An arginine stands out on one helical face of the phosphocarrier protein HPr from Gammaproteobacteria, its long, charged side chain set among alanines, a lysine, an isoleucine and several methionines. This face is the target of a 118-residue nanobody.

Target sequence: MPAREITIINKLGLHARAAAKFVGVASCYSCDIGLGRSADQTVDGKSIMAVMMLAAGQGTTLHLKTEGQDAEKAMDALVALIENRFDEGE

Starting binder: EVQLVESGGGLVQPGGSLTLSCAASGSIPSDNFMAWYRQAPGKKRELVAGILTDGYALYADSVKGRFTISRDNAKNSVYLQMNSLRAEDTAVYYCAVILFGEPVEEHWGQGTLVTVSS

Backbone model:
């Protein structure tokens, strides 16, 4: 079960458009995806409302977990999205 | 008060096509996310496709290349063109809108049944 700590680095943080992009990438994969402020309290990474309710600003470290057949590919894709600042340029 | 009205579901043969429509009414902030979810019996509700006000669209891997989401911002409406339908696409399809106001709001339609069967 892949698990990582990742830091939100885009200027606006995990706002509505970033959350939608996260959910969009997550929804390409069949595995379960959890995202949260702690490793044992994650929310459904395929729910835009749940992801937005995390209210993660720039500099916030989140715990990302994936579990299932394509869990490794999902982890790689979501980490890449976050590290690319949700395609926001800043 | 936000209301969502879905239409377009029905019975179709494998390989066929359907178009789902959903109109949102009420006080709808211009910056929103409209989406189609589906739920087959005994399975979790899953995102099928979603679209932001600016036209950025996202798709579940299982429907990519077969389904196309679009929206008409003037009518607060979202459409799902479903082509090359398969038995595994059989589900109740739900329209949803996420309003990015304060607070963030999530509103759902009642669902429309799509059955893909010979």
């Amino acid at each position: 079960m892949p698990a990582r700590e990742i830091t939100i680095i885009n200027k606006l943080g995990l706002h509505a458009r970033a959350a939608a992009k996260f959910v969009g990438v997550a929804s390409c994969y069949s595995c379960d995806i959890g995202l949260g402020r702690s490793a044992d309290q994650t929310v459904d990474g395929k729910s835009i409302m749940a992801v937005m309710m995390l209210a993660a600003g720039q500099g916030t470290t989140l715990h990302l977990k994936t579990e299932g057949q394509d869990a490794e590919k999902a982890m790689d894709a979501l980490v890449a999205l976050i590290e690319n600042r949700f395609d926001e340029g800043e | 008060e936000v209301q969502l009205v879905e239409s377009g579901g029905g019975l179709v043969q494998p390989g066929g096509s359907l178009t789902l429509s959903c109109a949102a009414s009420g006080s709808i902030p211009s910056d929103n996310f409209m989406a189609w979810y589906r739920q087959a019996p005994g399975k979790k509700r899953e995102l099928v496709a979603g679209i932001l006000t600016d036209g950025y669209a996202l798709y579940a891997d299982s429907v990519k290349g077969r389904f196309t989401i679009s929206r008409d911002n003037a009518k607060n409406s979202v459409y799902l063109q479903m082509n090359s339908l398969r038995a595994e696409d059989t589900a109740v399809y739900y329209c949803a809108v996420i309003l990015f106001g304060e607070p963030v709001e999530e509103h759902w339609g009642q669902g429309t049944l799509v059955t893909v069967s010979s």

All structures and binding outcomes here are computational estimates, and none has been measured. Residues are numbered sequentially along each chain, without an antibody scheme. Each variant is made from the working design, the best so far, which is initially the starting binder.

The first mutation, F100->I, replaces a CDR3 phenylalanine that rests against target A16 and M52. With it, the predicted association seems to hold. Isoleucine keeps both partners, while binder Y56 gains target R17 and binder V104 gains target M53. An aromatic ring appears dispensable here, but with no net gain the working design keeps F100.

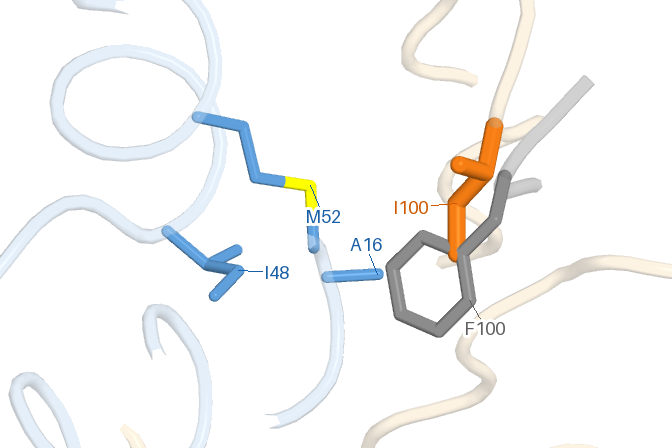
F100->I is shown with the old side chain in gray, the new one in orange, and target A16, I48 and M52 in blue. In every panel, a dashed line is a polar contact in that particular model; the text follows the consensus of the predictions, so the two can differ.

F100->V shortens the side chain facing target A16 and M52 further. The prediction is again essentially no change in binding, and F100 stays. Valine cannot be placed reliably, so contacts do not explain the tolerance.

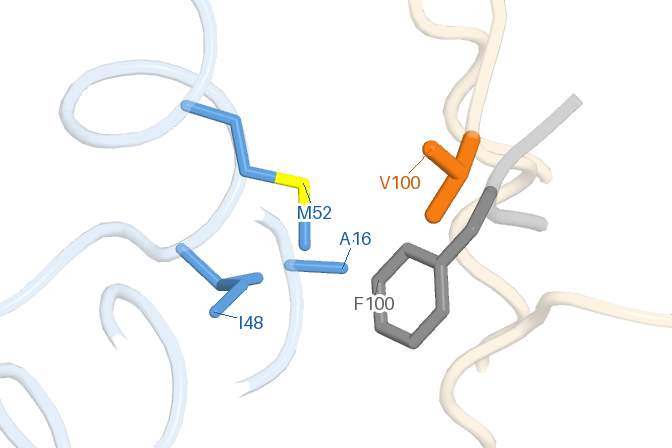
F100->V is shown beside target A16, I48 and M52.

L52->D/Y59->W alters CDR2, where L52 lies against target R17 and A20 and Y59 has no steady partner. The pair lowers predicted affinity and is set aside. The new contacts are uncertain. Aspartate might seem a natural match for arginine, but putting a charge in place of a packed leucine may cost more in lost hydration than it returns. The tryptophan could also be responsible.

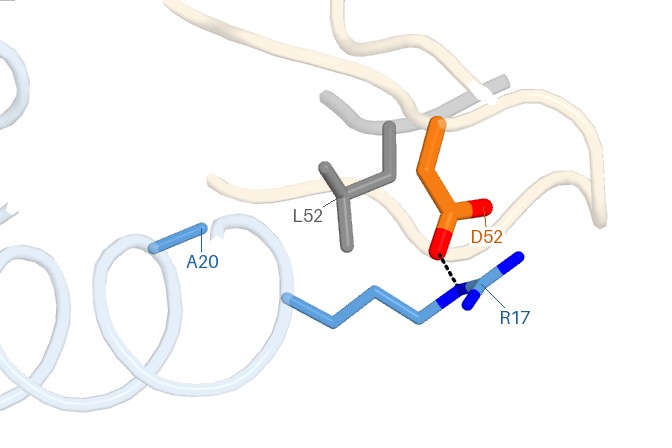
L52->D is shown beside target R17 and A20.

F100->V/V104->G trims both the CDR3 residue touching target A16 and M52 and the one touching target M49. Set against the working design, its modelled binding is inferior, and it is dropped. No dependable geometry emerges, but since F100->V alone is tolerated, suspicion falls on the glycine, which removes nonpolar surface and may loosen the loop.

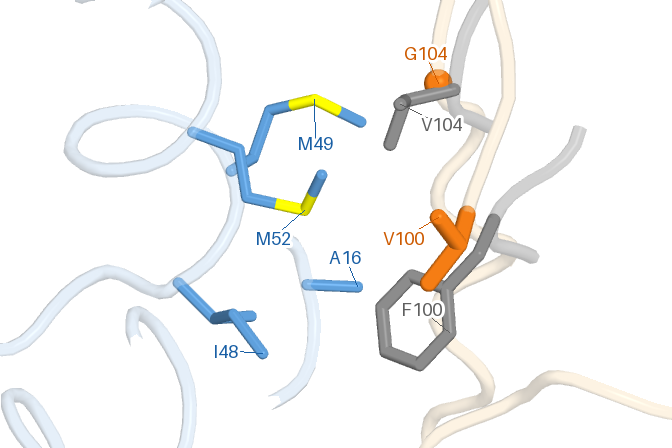
F100->V/V104->G is laid onto the earlier design's pose, with target A16, I48, M49 and M52.

E106->M removes the charge from a CDR3 residue lying against target M49. This variant shows about the same predicted binding, so E106 remains. Methionine touches the same partner, which suggests that the nonpolar stem of glutamate already serves that purpose.

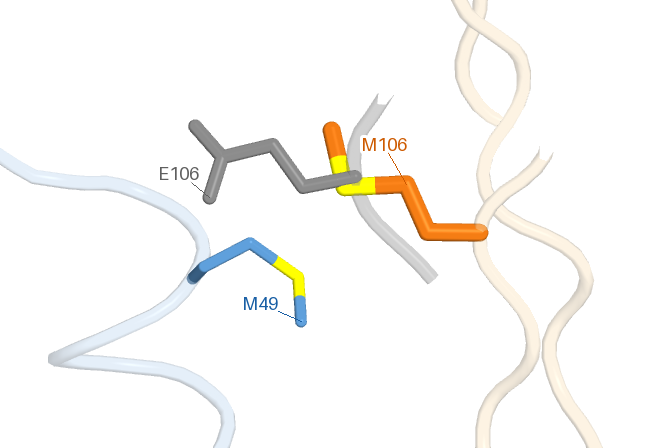
E106->M is shown beside target M49.

D31->I/F100->L changes a CDR1 aspartate with no steady target contact, together with the ring on target A16 and M52. With both mutations, the computed association seems to deteriorate, and neither is kept. Their placement is unresolved, although the tolerance of other aliphatic residues at position 100 points toward position 31.

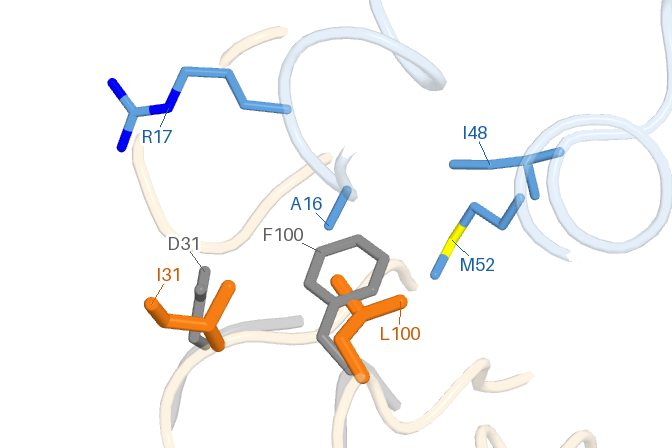
D31->I/F100->L is shown with target A16, R17, I48 and M52.

D31->G simply removes that unpartnered CDR1 side chain. The prediction is reduced binding, and the mutation is discarded. With no trustworthy model of the variant, the contacts offer no explanation.

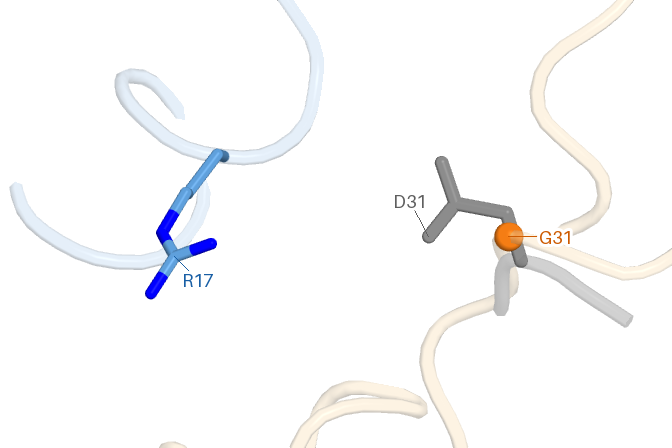
D31->G is shown with target R17.

D31->I alone puts a branched hydrocarbon in place of the same aspartate. It lowers predicted affinity, so D31 stays, and this mutation could account for the loss with D31->I/F100->L. The structure is again uncertain. Because both a tiny and a bulky replacement fare worse, aspartate may support the shape of the loop or attract target R17 from a distance.

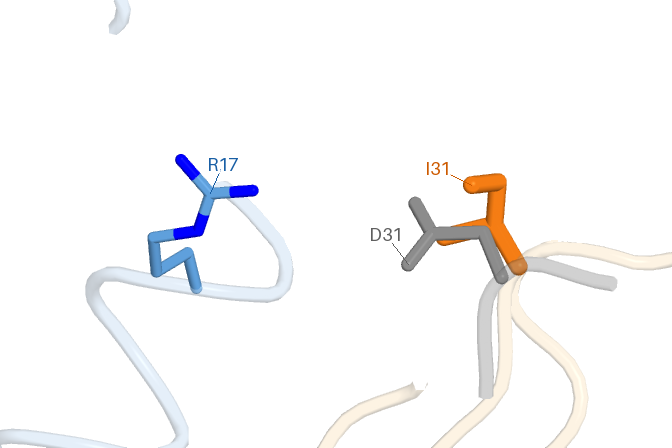
D31->I is shown with target R17.

L58->I moves the branch point of a CDR2 side chain that touches target A20. Compared with the working design, its predicted binding is superior, and it is carried forward. Isoleucine keeps target A20 and adds V23 and G24. Alanine and glycine leave a shallow stretch on a helix, and branching nearer the backbone probably fits it more closely.

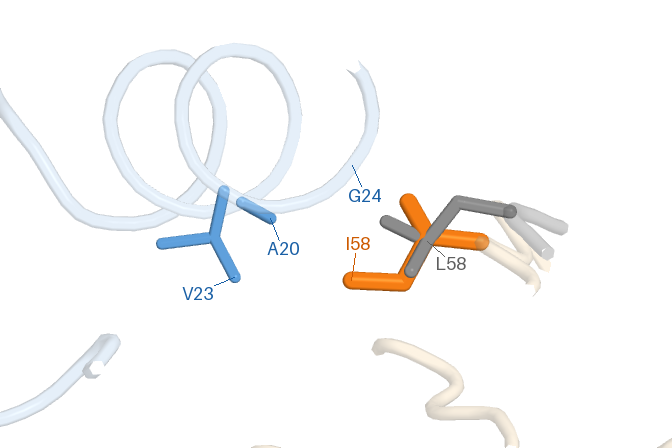
L58->I is shown beside target A20, V23 and G24.

Y56->D/Y59->T replaces two CDR2 tyrosines, the first resting on target K21 and the second now grazing target G24 and C28. The variant shows greatly reduced predicted binding and is rejected. Neither new residue can be located with confidence. Loss of broad aromatic surface is a plausible cause, though the two effects cannot be separated.

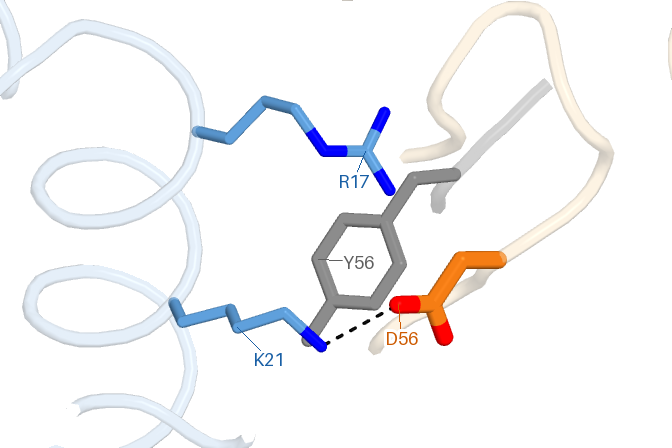
Y56->D is shown beside target R17 and K21.

Y56->W enlarges the ring that lies on target K21. With tryptophan, the modelled association seems to weaken, and Y56 is retained. The new contacts are unclear, but aromatic character alone appears insufficient. The indole may be too large, or the tyrosine hydroxyl may matter.

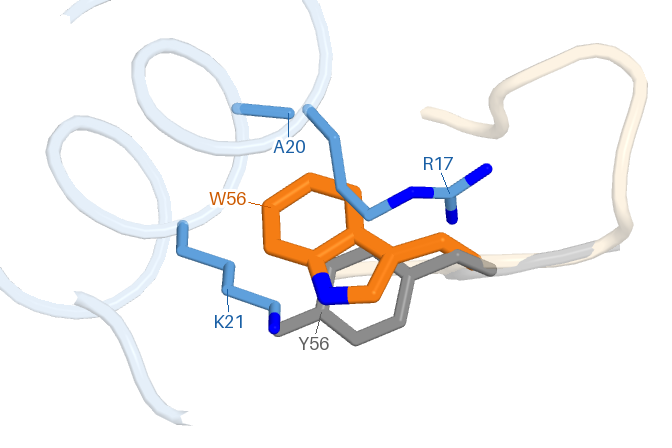
Y56->W is laid onto the earlier design's pose, with target R17, A20 and K21.

V104->L lengthens a CDR3 residue that touches target M49. The prediction is enhanced binding, and leucine joins the working design. It spans target M49, M52 and M53, while binder L52 gains target A16 and binder Y56 gains target A20. Flexible methionines mold well around hydrocarbon, so the extra reach probably fills this patch, consistent with the loss in the variant carrying glycine here.

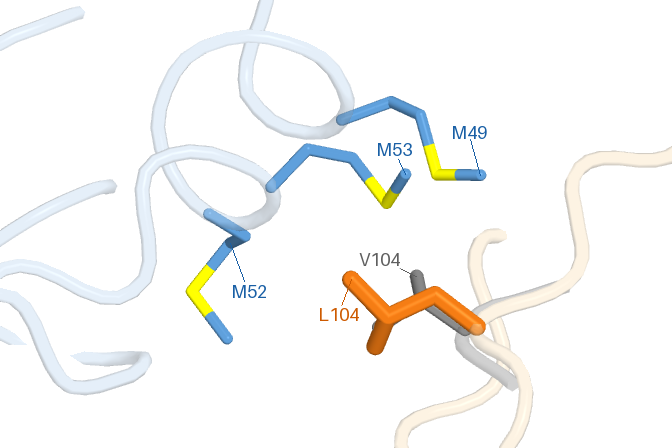
V104->L is shown beside target M49, M52 and M53.

F33->Y/I98->V adds a hydroxyl to the CDR1 ring on target I48 and shortens a CDR3 residue now touching target I48 and M49. The pair raises predicted affinity, and both mutations are adopted. Y33 stays on target I48, while V98 keeps only target M49. These contacts do not explain the gain, and neither mutation can be credited alone.

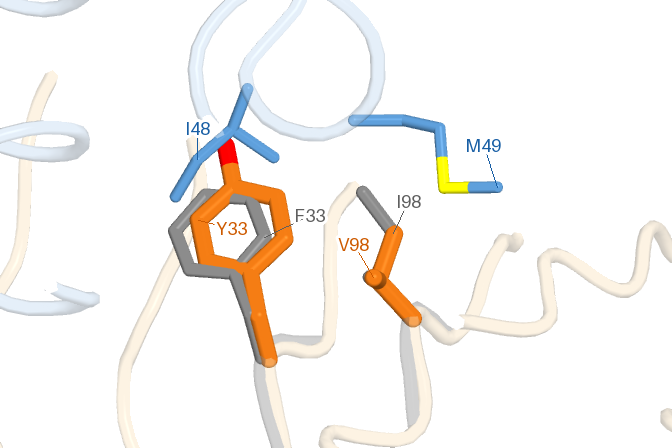
F33->Y/I98->V is shown beside target I48 and M49.

Y33->M exchanges the ring on target I48 for a flexible chain. Against the working design, its computed binding is inferior, so Y33 stays. Methionine still reaches target I48, suggesting that a flat, rigid ring makes better use of the same contact.

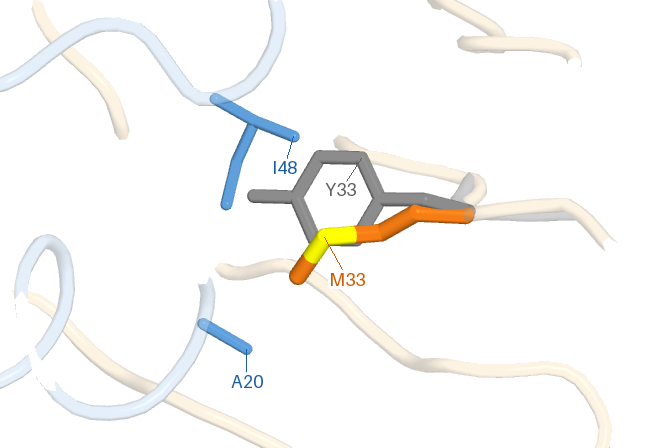
Y33->M is shown with target A20 and I48.

I58->L restores leucine at the position covering target A20, V23 and G24. This variant shows reduced predicted binding and is not kept. Leucine retains target A20 and G24 but loses V23, supporting the inference that shape matters here even when size is the same.

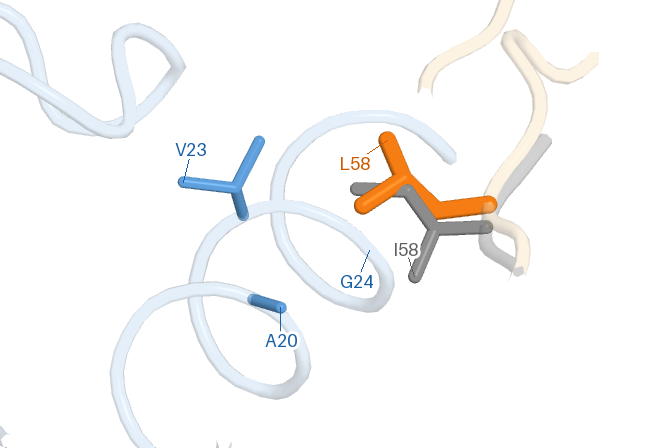
I58->L is shown beside target A20, V23 and G24.

Y56->N/I58->Y changes the tyrosine now spread across target R17, A20 and K21 and the isoleucine on target A20, V23 and G24. With these mutations, the predicted association seems to deteriorate sharply, and the working design stands. No reliable arrangement is found. Asparagine may cover too little of the helix, tyrosine may crowd it, or both.

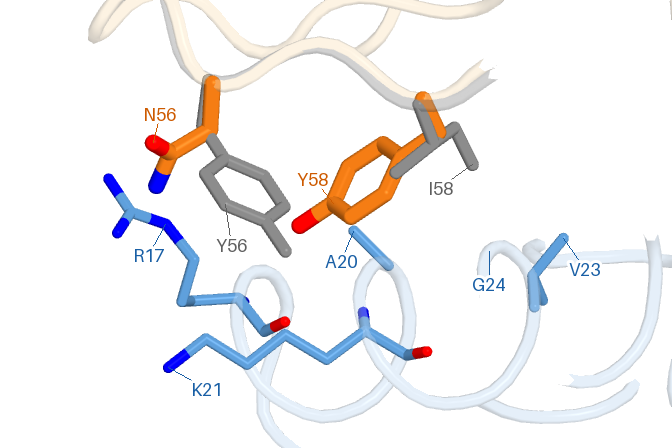
Y56->N/I58->Y is laid onto the earlier design's pose, with target R17, A20, K21, V23 and G24.

Y33->F/F100->L removes the hydroxyl from the ring on target I48 and replaces the ring on target A16 and M52. The prediction is little change in binding, so neither is adopted. F33 keeps target I48, L100 holds only target M52, and binder V98 picks up target I48. Unless opposing effects cancel, neither the hydroxyl at 33 nor the ring at 100 seems essential.

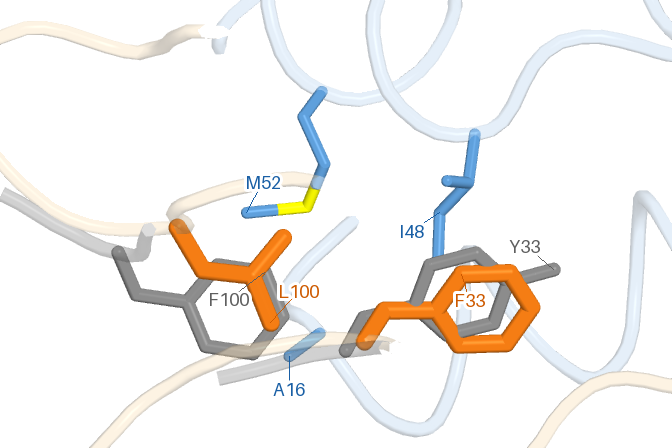
Y33->F/F100->L is shown with target A16, I48 and M52.

The best design overall therefore carries F33->Y/L58->I/I98->V/V104->L. It is predicted to bind far better than the starting binder, with moderate confidence in the modelled interface.

Final binder: EVQLVESGGGLVQPGGSLTLSCAASGSIPSDNYMAWYRQAPGKKRELVAGILTDGYAIYADSVKGRFTISRDNAKNSVYLQMNSLRAEDTAVYYCAVVLFGEPLEEHWGQGTLVTVSS

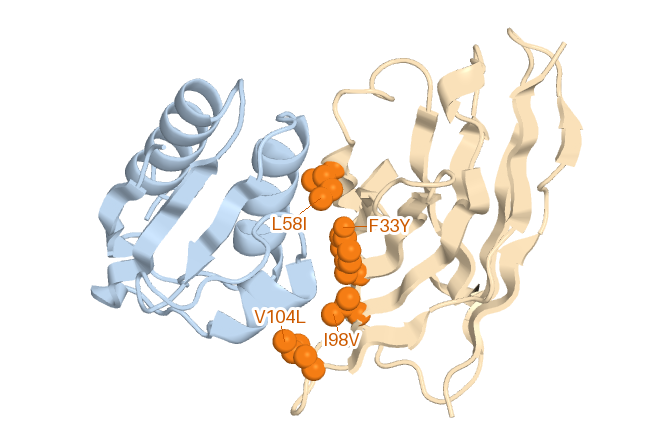
The final complex is shown with the target in pale blue, the binder in pale orange, and side chains that differ from the start as orange spheres.

The predictions favor a binder that fits nonpolar side chains closely to two helical patches of HPr. CDR2 covers the first, with L52 on target A16, R17 and A20, Y56 on target R17, A20 and K21, and I58 on target A20, V23 and G24. Tyrosine is preferred to tryptophan at 56, and isoleucine to leucine at 58. Binder D54 forms a salt bridge with target R17, and framework D61 touches target C28, although no variant tests either.

On the second patch, the predictions favor an aromatic ring at binder position 33 against target I48, and leucine at 104 across target M49, M52 and M53, with binder V98 alongside. Binder position 100 accepts several hydrophobic side chains, and 106 accepts glutamate or methionine. The changes to avoid are replacing binder D31, despite its lack of a steady contact, and, on the evidence of paired mutations only, giving the binder aspartate at 52, a small polar residue at 56, tyrosine at 58 or glycine at 104.